# Fitting a nanobody to a Roseburia cupin

An arginine sits on a strand in the middle of this site on a cupin from Roseburia, with neighbouring strands and loops completing the surface. The binder is a nanobody that meets the site with all three of its CDR loops. Every structure and every effect on binding described here is a computer prediction, not a measurement.

Target sequence: MSTLKNLPTEKAQPLDHLIDIREHQVVSMSLSNSDHVRMTMLAFADGEDVREEEYPGDTMYVLLDGEAYIYTKDQNYLLQKGETLMIPEGISHGVKGNGAFKLMQITVTG

Starting nanobody: QVQLQESGGGLVQAGGSLRLSCAASGNSSETSIIGWYRQAPGKEREFVAAIRRSGITEYADSVKGRFTISRDNAKNTVYLQMNSLKPEDTAVYYCASWFSRYWGQGTQVTVSS

Co-folded model of the target and the binder:
């Protein structure tokens, strides 16, 4: 049973081509099948967001397409394509776009 | 600690509908994602659908357009509305928390032809 899923195994592809933005929604595709790591690709239509919440592990973000903010109560971090940010476990945070965007979210627990 | 309890399973004819519920209690960060999985006799457990507290959903290709997952955050309860049921949807359905750390005991869904 593989711990990674929905990834190409025969021909390399650009990562952001694996998920498409769809109007008026957030598309979610899990890339992992693990008790310790959850890797998710997310594609946000313009105007879509995730309000602040806590996750049960350190959470890494990689911006794949477009432009987005990761925000906490105290800080607002602009991410541009190719940039990454980690939010430690216990810090509540949200995600909002500057237009439509694609994001990789990786939460890791011990 | 998290506890999950499924309900709503039963016997239904092909083309019919059922609504499953997953009542969750316990640690709120652990229930930020709740997912449904199913296991038919002689097959491996497979992903069906998941919903985040934010409302973001994910569906297996085999159920897109027929199943709808939803969530009432005030009740900490997740629902799976299953429409246009087919005999191949017959399985024990389980809900699970983030990282599949906590599981319910399952509810049987049987779709007769």
């Amino acid at each position: 049973m593989s711990t990674l899923k929905n990834l190409p195994t025969e021909k390399a592809q650009p990562l952001d081509h694996l998920i498409d933005i769809r109007e008026h929604q957030v598309v979610s595709m899990s890339l992992s099948n693990s008790d310790h790591v959850r890797m998710t690709m997310l594609a946000f239509a313009d105007g879509e967001d995730v309000r602040e919440e806590e996750y049960p592990g350190d959470t890494m973000y990689v911006l794949l397409d477009g432009e987005a903010y990761i925000y906490t109560k105290d800080q607002n971090y602009l991410l541009q394509k190719g940039e990454t940010l980690m939010i430690p476990e216990g810090i509540s945070h949200g995600v909002k776009g500057n237009g439509a965007f694609k994001l990789m979210q990786i939460t890791v627990t011990g | 600690q998290v506890q999950l309890q499924e309900s709503g399973g039963g016997l239904v004819q092909a083309g019919g509908s059922l609504r499953l519920s997953c009542a969750a209690s316990g640690n709120s960060s652990e229930t930020s994602i709740i997912g449904w999985y199913r296991q038919a006799p002689g097959k491996e457990r497979e992903f069906v659908a998941a919903i985040r507290r934010s409302g973001i959903t994910e569906y297996a290709d085999s159920v897109k357009g027929r199943f709808t997952i939803s969530r009432d955050n005030a009740k900490n309860t997740v629902y799976l509305q299953m429409n246009s049921l087919k005999p191949e949807d017959t399985a024990v359905y389980y809900c699970a928390s983030w990282f599949s750390r906590y599981w319910g005991q399952g509810t049987q869904v049987t779709v007769s032809s």

Numbering is sequential along each chain and follows no antibody scheme. That central arginine is the target's Arg38, which the binder's Ile33, Trp98 and Phe99 touch at the start. Each design makes one substitution in the running best, initially the starting nanobody, and is compared with it.

## The edges of the site, under CDR2 and CDR3

Is Glu58Gln likely to be a favourable change for binding the target?

Prediction: No, it is strongly unfavourable. The binder's Glu58 lies along the target's Ser28, Met29 and Ser30 and hydrogen-bonds to the Ser30 backbone. With glutamine, no reliable complex emerges. The two side chains are similar in shape, which suggests that the carboxylate matters.

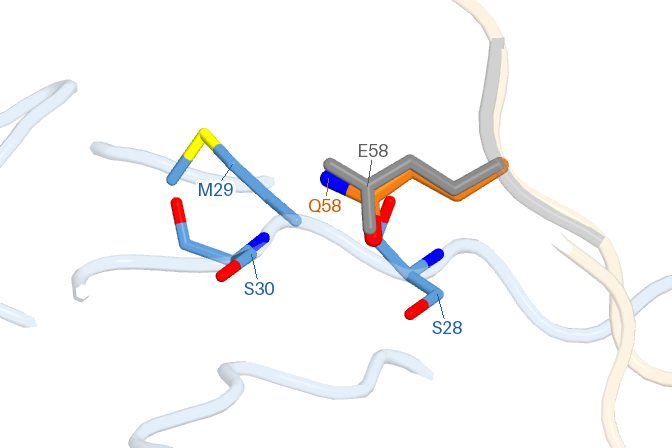
Glu58Gln overlaid on the earlier pose, with the old side chain grey, the new one orange and the target's Ser28, Met29 and Ser30 blue. These views use one predicted model apiece and draw its polar contacts as dashes; the text counts only contacts that most of the models share.

Does Ser54Trp raise predicted binding?

Prediction: It doesn't; binding is about flat. Serine touches the target's Val50, whereas tryptophan rests against the target's Arg51 and hydrogen-bonds to its backbone and to Glu53. The new contacts may only offset the cost of accommodating a large ring. Ser54 stays.

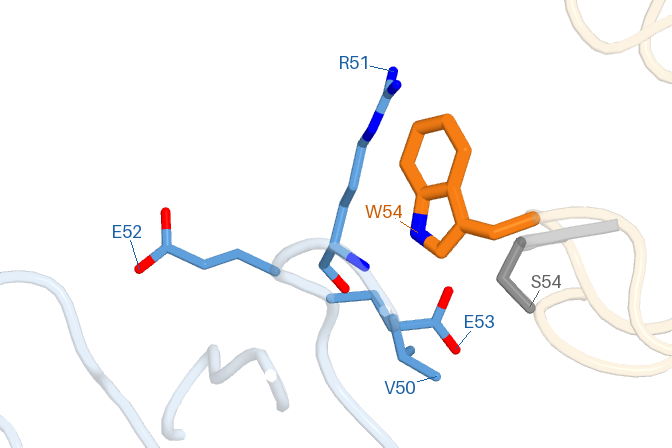
Ser54Trp beside the target's Val50, Arg51, Glu52 and Glu53.

Which is expected to bind more tightly, the Phe99Asn variant or the running best?

Prediction: Neither; they look equivalent. The phenylalanine covers the target's Asp35 to Arg38, Pro56, Thr107 and Thr109. Asparagine covers less but hydrogen-bonds to the backbone of the target's Ser34 and Val37, while the binder's Glu58 gains a salt bridge with Arg38. These polar gains may compensate for the missing ring. Phe99 stays.

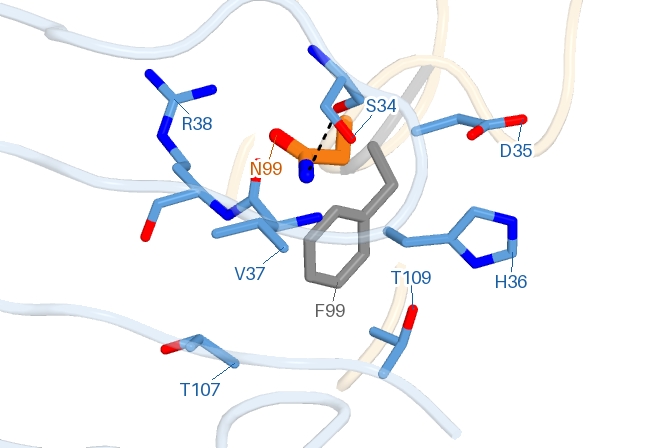
Phe99Asn with the target's Ser34 to Arg38, Thr107 and Thr109.

Should I expect Glu58His to boost binding?

Prediction: No, expect a steep decline. The contacts with the target's Ser28 to Ser30 give way to an uncertain binding arrangement. Histidine can form hydrogen bonds, but it probably cannot match glutamate's charge and geometry at the Ser30 backbone.

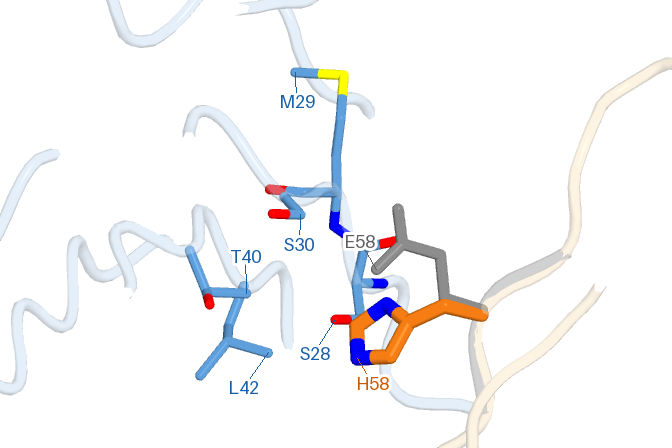
Glu58His overlaid on the earlier pose, near the target's Ser28 to Ser30, Thr40 and Leu42.

Is Ile56Leu likely to be a favourable change?

Prediction: No, it is very unfavourable. Isoleucine rests on the target's Val26, and the leucine design cannot be placed with confidence. Leucine is similarly hydrophobic but branches farther from the backbone, so shape may be the issue.

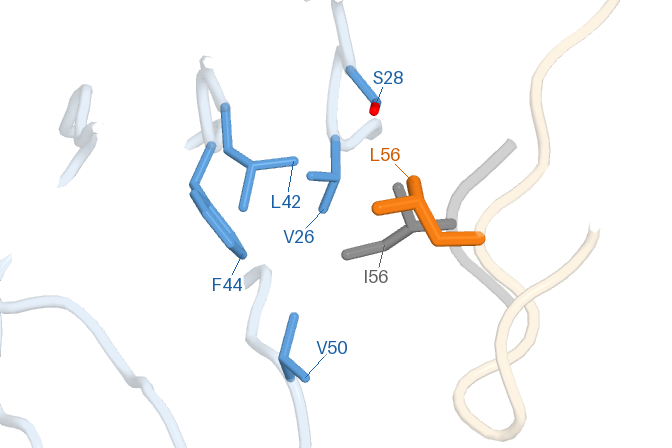
Ile56Leu near the target's Val26, Ser28, Leu42, Phe44 and Val50.

Does Arg101Gln raise predicted binding?

Prediction: It doesn't; it lowers it sharply. The arginine hydrogen-bonds to the target's Thr109, and glutamine yields no dependable complex. A shorter, neutral side chain may be unable to secure this edge of the site.

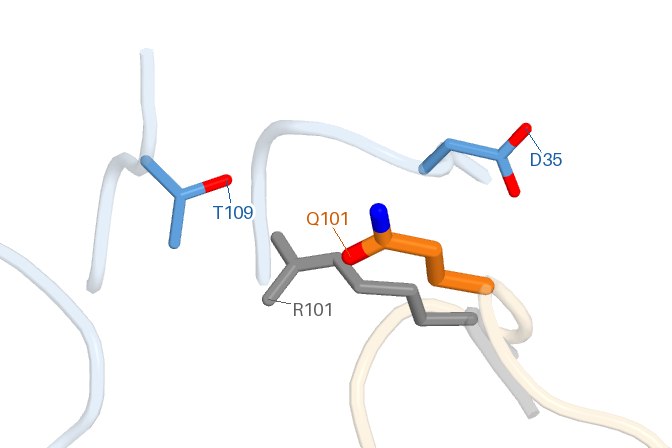
Arg101Gln beside the target's Asp35 and Thr109.

Which is expected to bind more tightly, the Glu58Tyr variant or the running best?

Prediction: The running best, by a wide margin. Tyrosine replaces the carboxylate along the target's Ser28 to Ser30 with a bulky ring, and the binder's placement becomes uncertain. Amide, imidazole and phenol all fare badly here, pointing to a need for the acidic group.

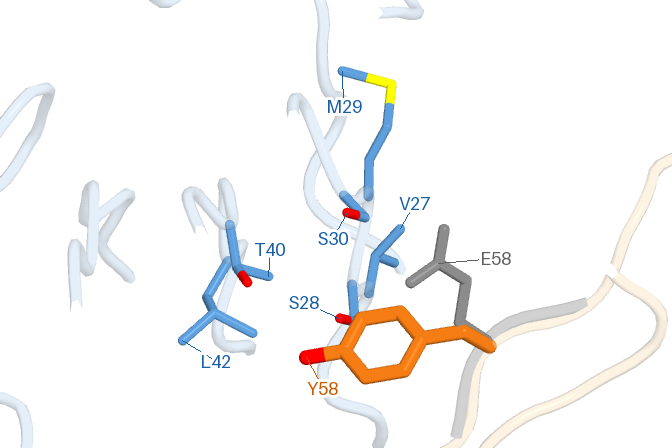
Glu58Tyr overlaid on the earlier pose, near the target's Val27 to Ser30, Thr40 and Leu42.

## The target's loops around Val50 and Asp35

Should I expect Ser54Ala to boost binding?

Prediction: Yes, a boost is likely. Both side chains touch the target's Val50, so the contacts alone do not explain the gain. A methyl group plausibly suits valine better than a hydroxyl, which is costly to strip of water. This design becomes the running best.

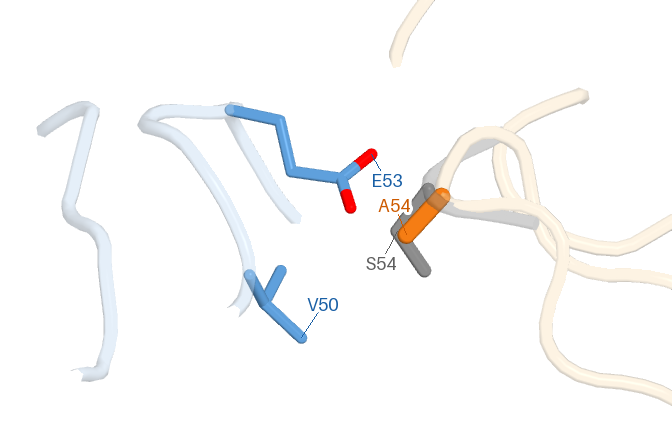
Ser54Ala beside the target's Val50 and Glu53.

Is Ala54Ile likely to be a favourable change?

Prediction: No, it is unfavourable. Isoleucine still touches the target's Val50, and the binder's Ser32 and Arg53 gain packing against the target's Glu53. Extra hydrophobic bulk does not help, perhaps because the branched side chain nudges the loop. Ala54 stays.

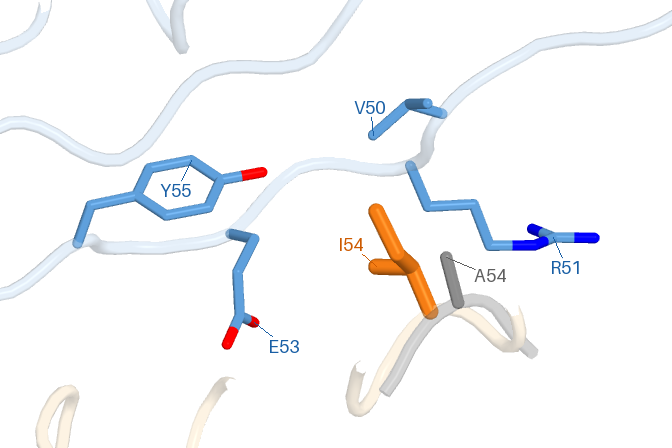
Ala54Ile with the target's Val50, Arg51, Glu53 and Tyr55.

Does Arg101Phe raise predicted binding?

Prediction: It doesn't; it lowers it greatly, leaving no trustworthy complex. Phenylalanine's ring cannot make arginine's hydrogen bond to the target's Thr109. Together with the glutamine result, this suggests a need for a long, charged hydrogen-bond donor.

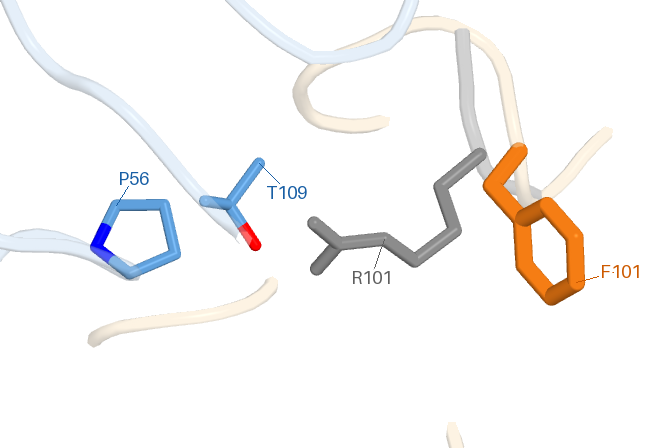
Arg101Phe near the target's Pro56 and Thr109.

Which is expected to bind more tightly, the Ser100Arg variant or the running best?

Prediction: The Ser100Arg variant. Serine only grazes the target's Asp35, whereas arginine reaches it and forms a salt bridge. Added length and opposite charge probably make use of a nearly idle position. The running best now carries Ala54 and Arg100.

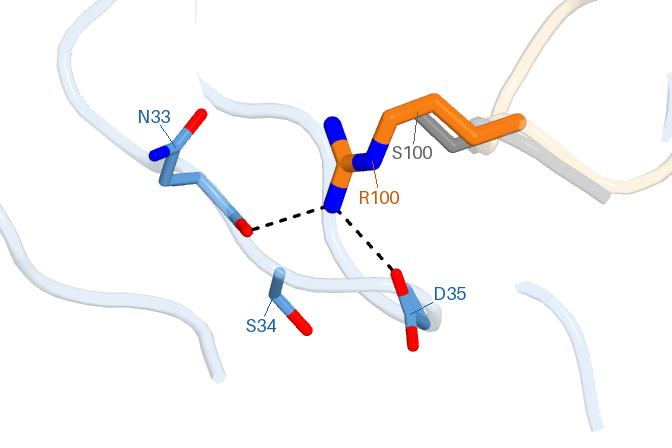
Ser100Arg beside the target's Asn33, Ser34 and Asp35.

## The strands beneath CDR2

Should I expect Ile56Leu to boost binding with Ala54 and Arg100 in place?

Prediction: No, expect a decline, though a milder one than before. Leucine keeps the contact with the target's Val26 and adds Ser28. The binder's Glu58 gains a salt bridge to the target's Lys5 but loses its Ser30 backbone bond, and Ala54 leaves Val50. The altered branching seems to unsettle neighbouring positions in CDR2.

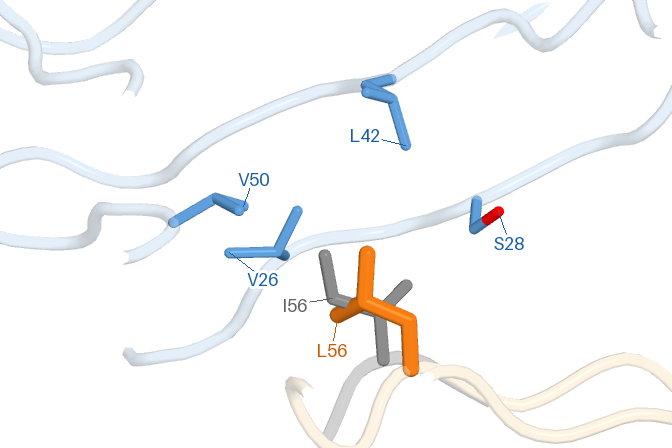
Ile56Leu with the target's Val26, Ser28, Leu42 and Val50.

Is Arg52Trp likely to be a favourable change?

Prediction: No, it is unfavourable. The binder's Arg52 hydrogen-bonds to the target's Thr40 and Gln105, despite lying near the like-charged Arg38. Tryptophan lies against Thr40, Leu42 and Gln105 without those bonds. The binder's Ser32 also loses a hydrogen bond to the target's Glu53, and Ala54 leaves Val50. These losses seem to outweigh any relief from repulsion.

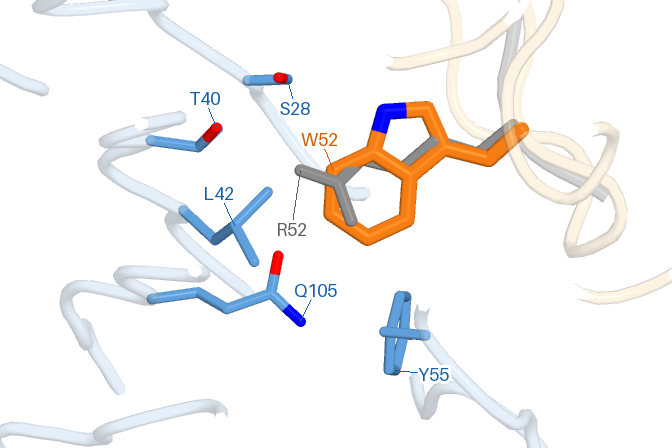
Arg52Trp among the target's Ser28, Thr40, Leu42, Tyr55 and Gln105.

Does Arg52Tyr raise predicted binding?

Prediction: It doesn't; it lowers it sharply. Tyrosine only brushes the target's Ser28, Arg38, Thr40 and Gln105, and the same Ser32 and Ala54 contacts disappear. It offers neither arginine's hydrogen bonds nor tryptophan's packing, which may explain the larger fall.

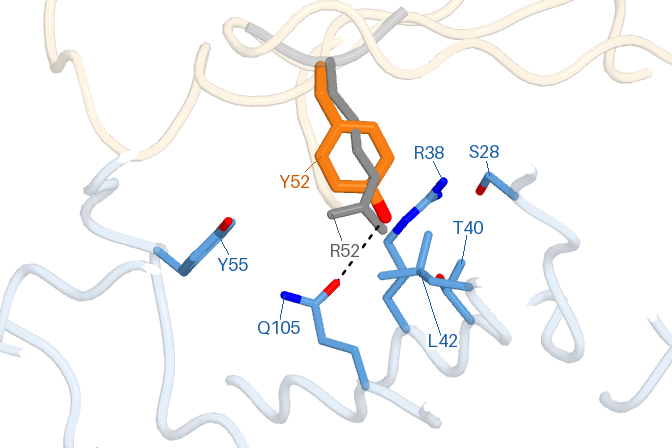
Arg52Tyr among the target's Ser28, Arg38, Thr40, Leu42, Tyr55 and Gln105.

## Around the target's Pro56 and Val26

With Ala54 and Arg100 present, which is expected to bind more tightly, the Phe99Asn variant or the running best?

Prediction: The running best, by far. In place of the ring's broad contact, asparagine merely skims the target's Ser34, Asp35 and Thr109, without its earlier backbone bonds. The binder's hydrogen bonds from Arg52 to Thr40, Arg101 to Thr109 and Ser32 to Glu53 also go. A substitution that is neutral in one background can be costly in another.

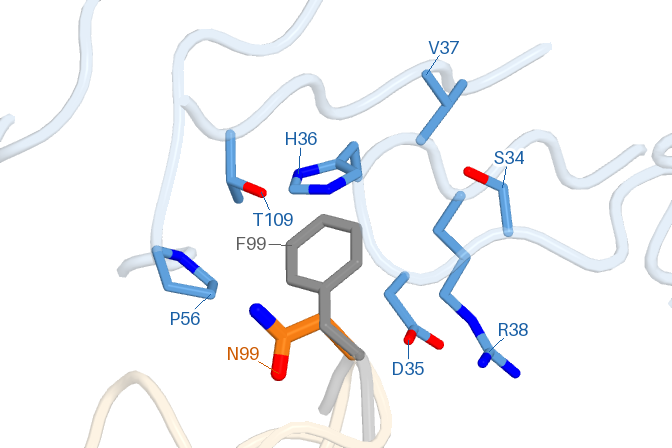
Phe99Asn with the target's Ser34 to Arg38, Pro56 and Thr109.

Should I expect Ser29His to boost binding?

Prediction: No, expect a decline. In the binder's CDR1, serine lies against the target's Glu54, Tyr55 and Pro56. Histidine keeps these contacts and adds a hydrogen bond to Glu54, so the contacts do not explain the drop.

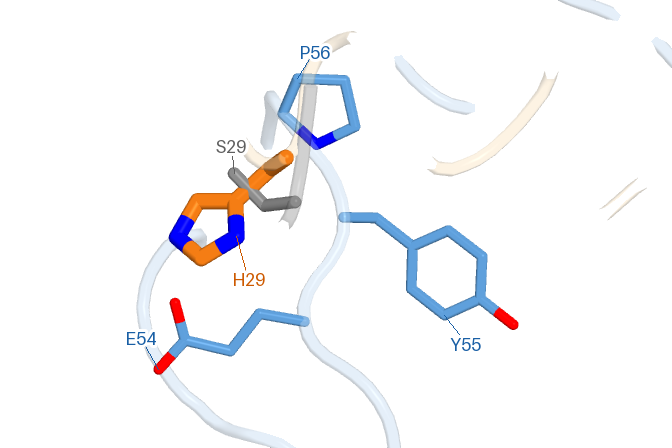
Ser29His beside the target's Glu54, Tyr55 and Pro56.

Is Ile56Arg likely to be a favourable change?

Prediction: No, it is strongly unfavourable, and no convincing complex forms. A long, charged side chain replaces a compact hydrophobic one against the target's Val26. As with leucine, isoleucine's particular fit appears hard to reproduce.

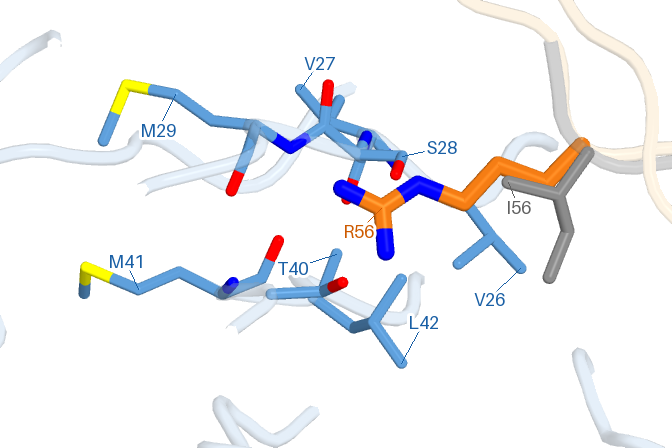
Ile56Arg overlaid on the earlier pose, near the target's Val26 to Met29 and Thr40 to Leu42.

Does Trp98Tyr raise predicted binding?

Prediction: It does. Tyrosine keeps tryptophan's contacts with the target's Arg38, Tyr55, Pro56 and Thr107, adding a hydrogen bond to Thr107 and another from its own backbone to Arg38. The binder's Arg101 trades its Thr109 bond for bonds to His36 and the Asp35 backbone, while Phe99 leaves Arg38. The smaller ring probably lets CDR3 settle into better polar contacts. Tyr98 joins the running best.

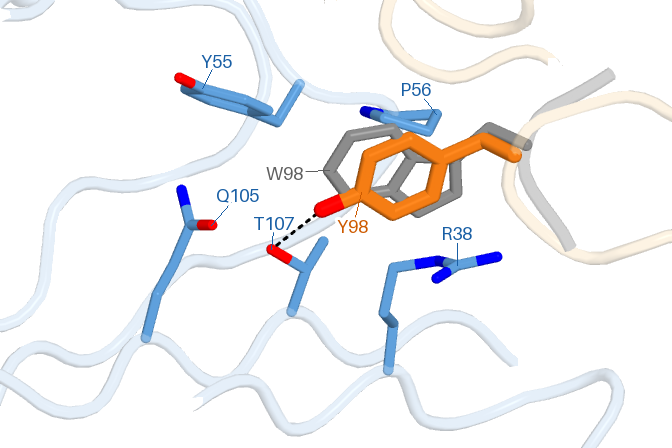
Trp98Tyr among the target's Arg38, Tyr55, Pro56, Gln105 and Thr107.

Which is expected to bind more tightly, the Phe99Ile variant or the running best?

Prediction: The running best, by a large margin. Isoleucine still touches the target's Asp35 to Val37, Pro56 and Thr109, but no longer Thr107 or Val108. The binder's Arg52 loses its bond to Thr40, and Arg101 its bonds to Asp35 and His36. In this background, the ring's reach seems to matter more than hydrophobicity alone.

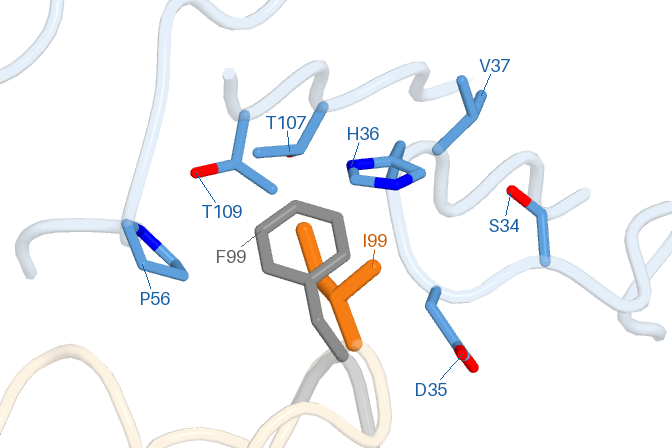
Phe99Ile with the target's Ser34 to Val37, Pro56, Thr107 and Thr109.

## The whole interface

The best design overall is Ser54Ala + Trp98Tyr + Ser100Arg. Its interface is modelled with confidence, and it is predicted to bind far better than the starting nanobody.

Final nanobody: QVQLQESGGGLVQAGGSLRLSCAASGNSSETSIIGWYRQAPGKEREFVAAIRRAGITEYADSVKGRFTISRDNAKNTVYLQMNSLKPEDTAVYYCASYFRRYWGQGTQVTVSS

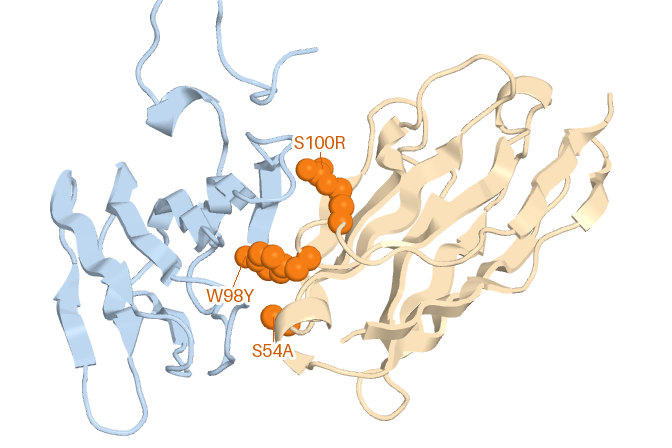
The final complex, with the target pale blue, the binder pale orange and the side chains that differ from the start as orange spheres.

In CDR3, the predictions favour Tyr98 for packing and hydrogen bonding at the target's Arg38 and Thr107, and Phe99 for spanning the surface from Asp35 to Thr109. They favour long, positive hydrogen-bond donors at the next two positions. In the final model, Arg100 bonds to the target's Asn33 in place of its earlier Asp35 salt bridge, and Arg101 bonds to His36 and the backbones of Asp35 and Gly110.

In CDR2, they favour Arg52 for the target's Thr40 and Gln105, a small nonpolar Ala54 against Val50, branched Ile56 against Val26, and acidic Glu58 along Ser28 to Ser30. In CDR1, serine is preferred to histidine at position 29.

The predictions argue against aromatic replacements at binder positions 52, 58 and 101, against removing the charge at 58 or 101, and against giving up the ring at 99. They also warn that a conservative swap such as Ile56Leu can be costly, and that an extra hydrogen bond does not by itself make a better design.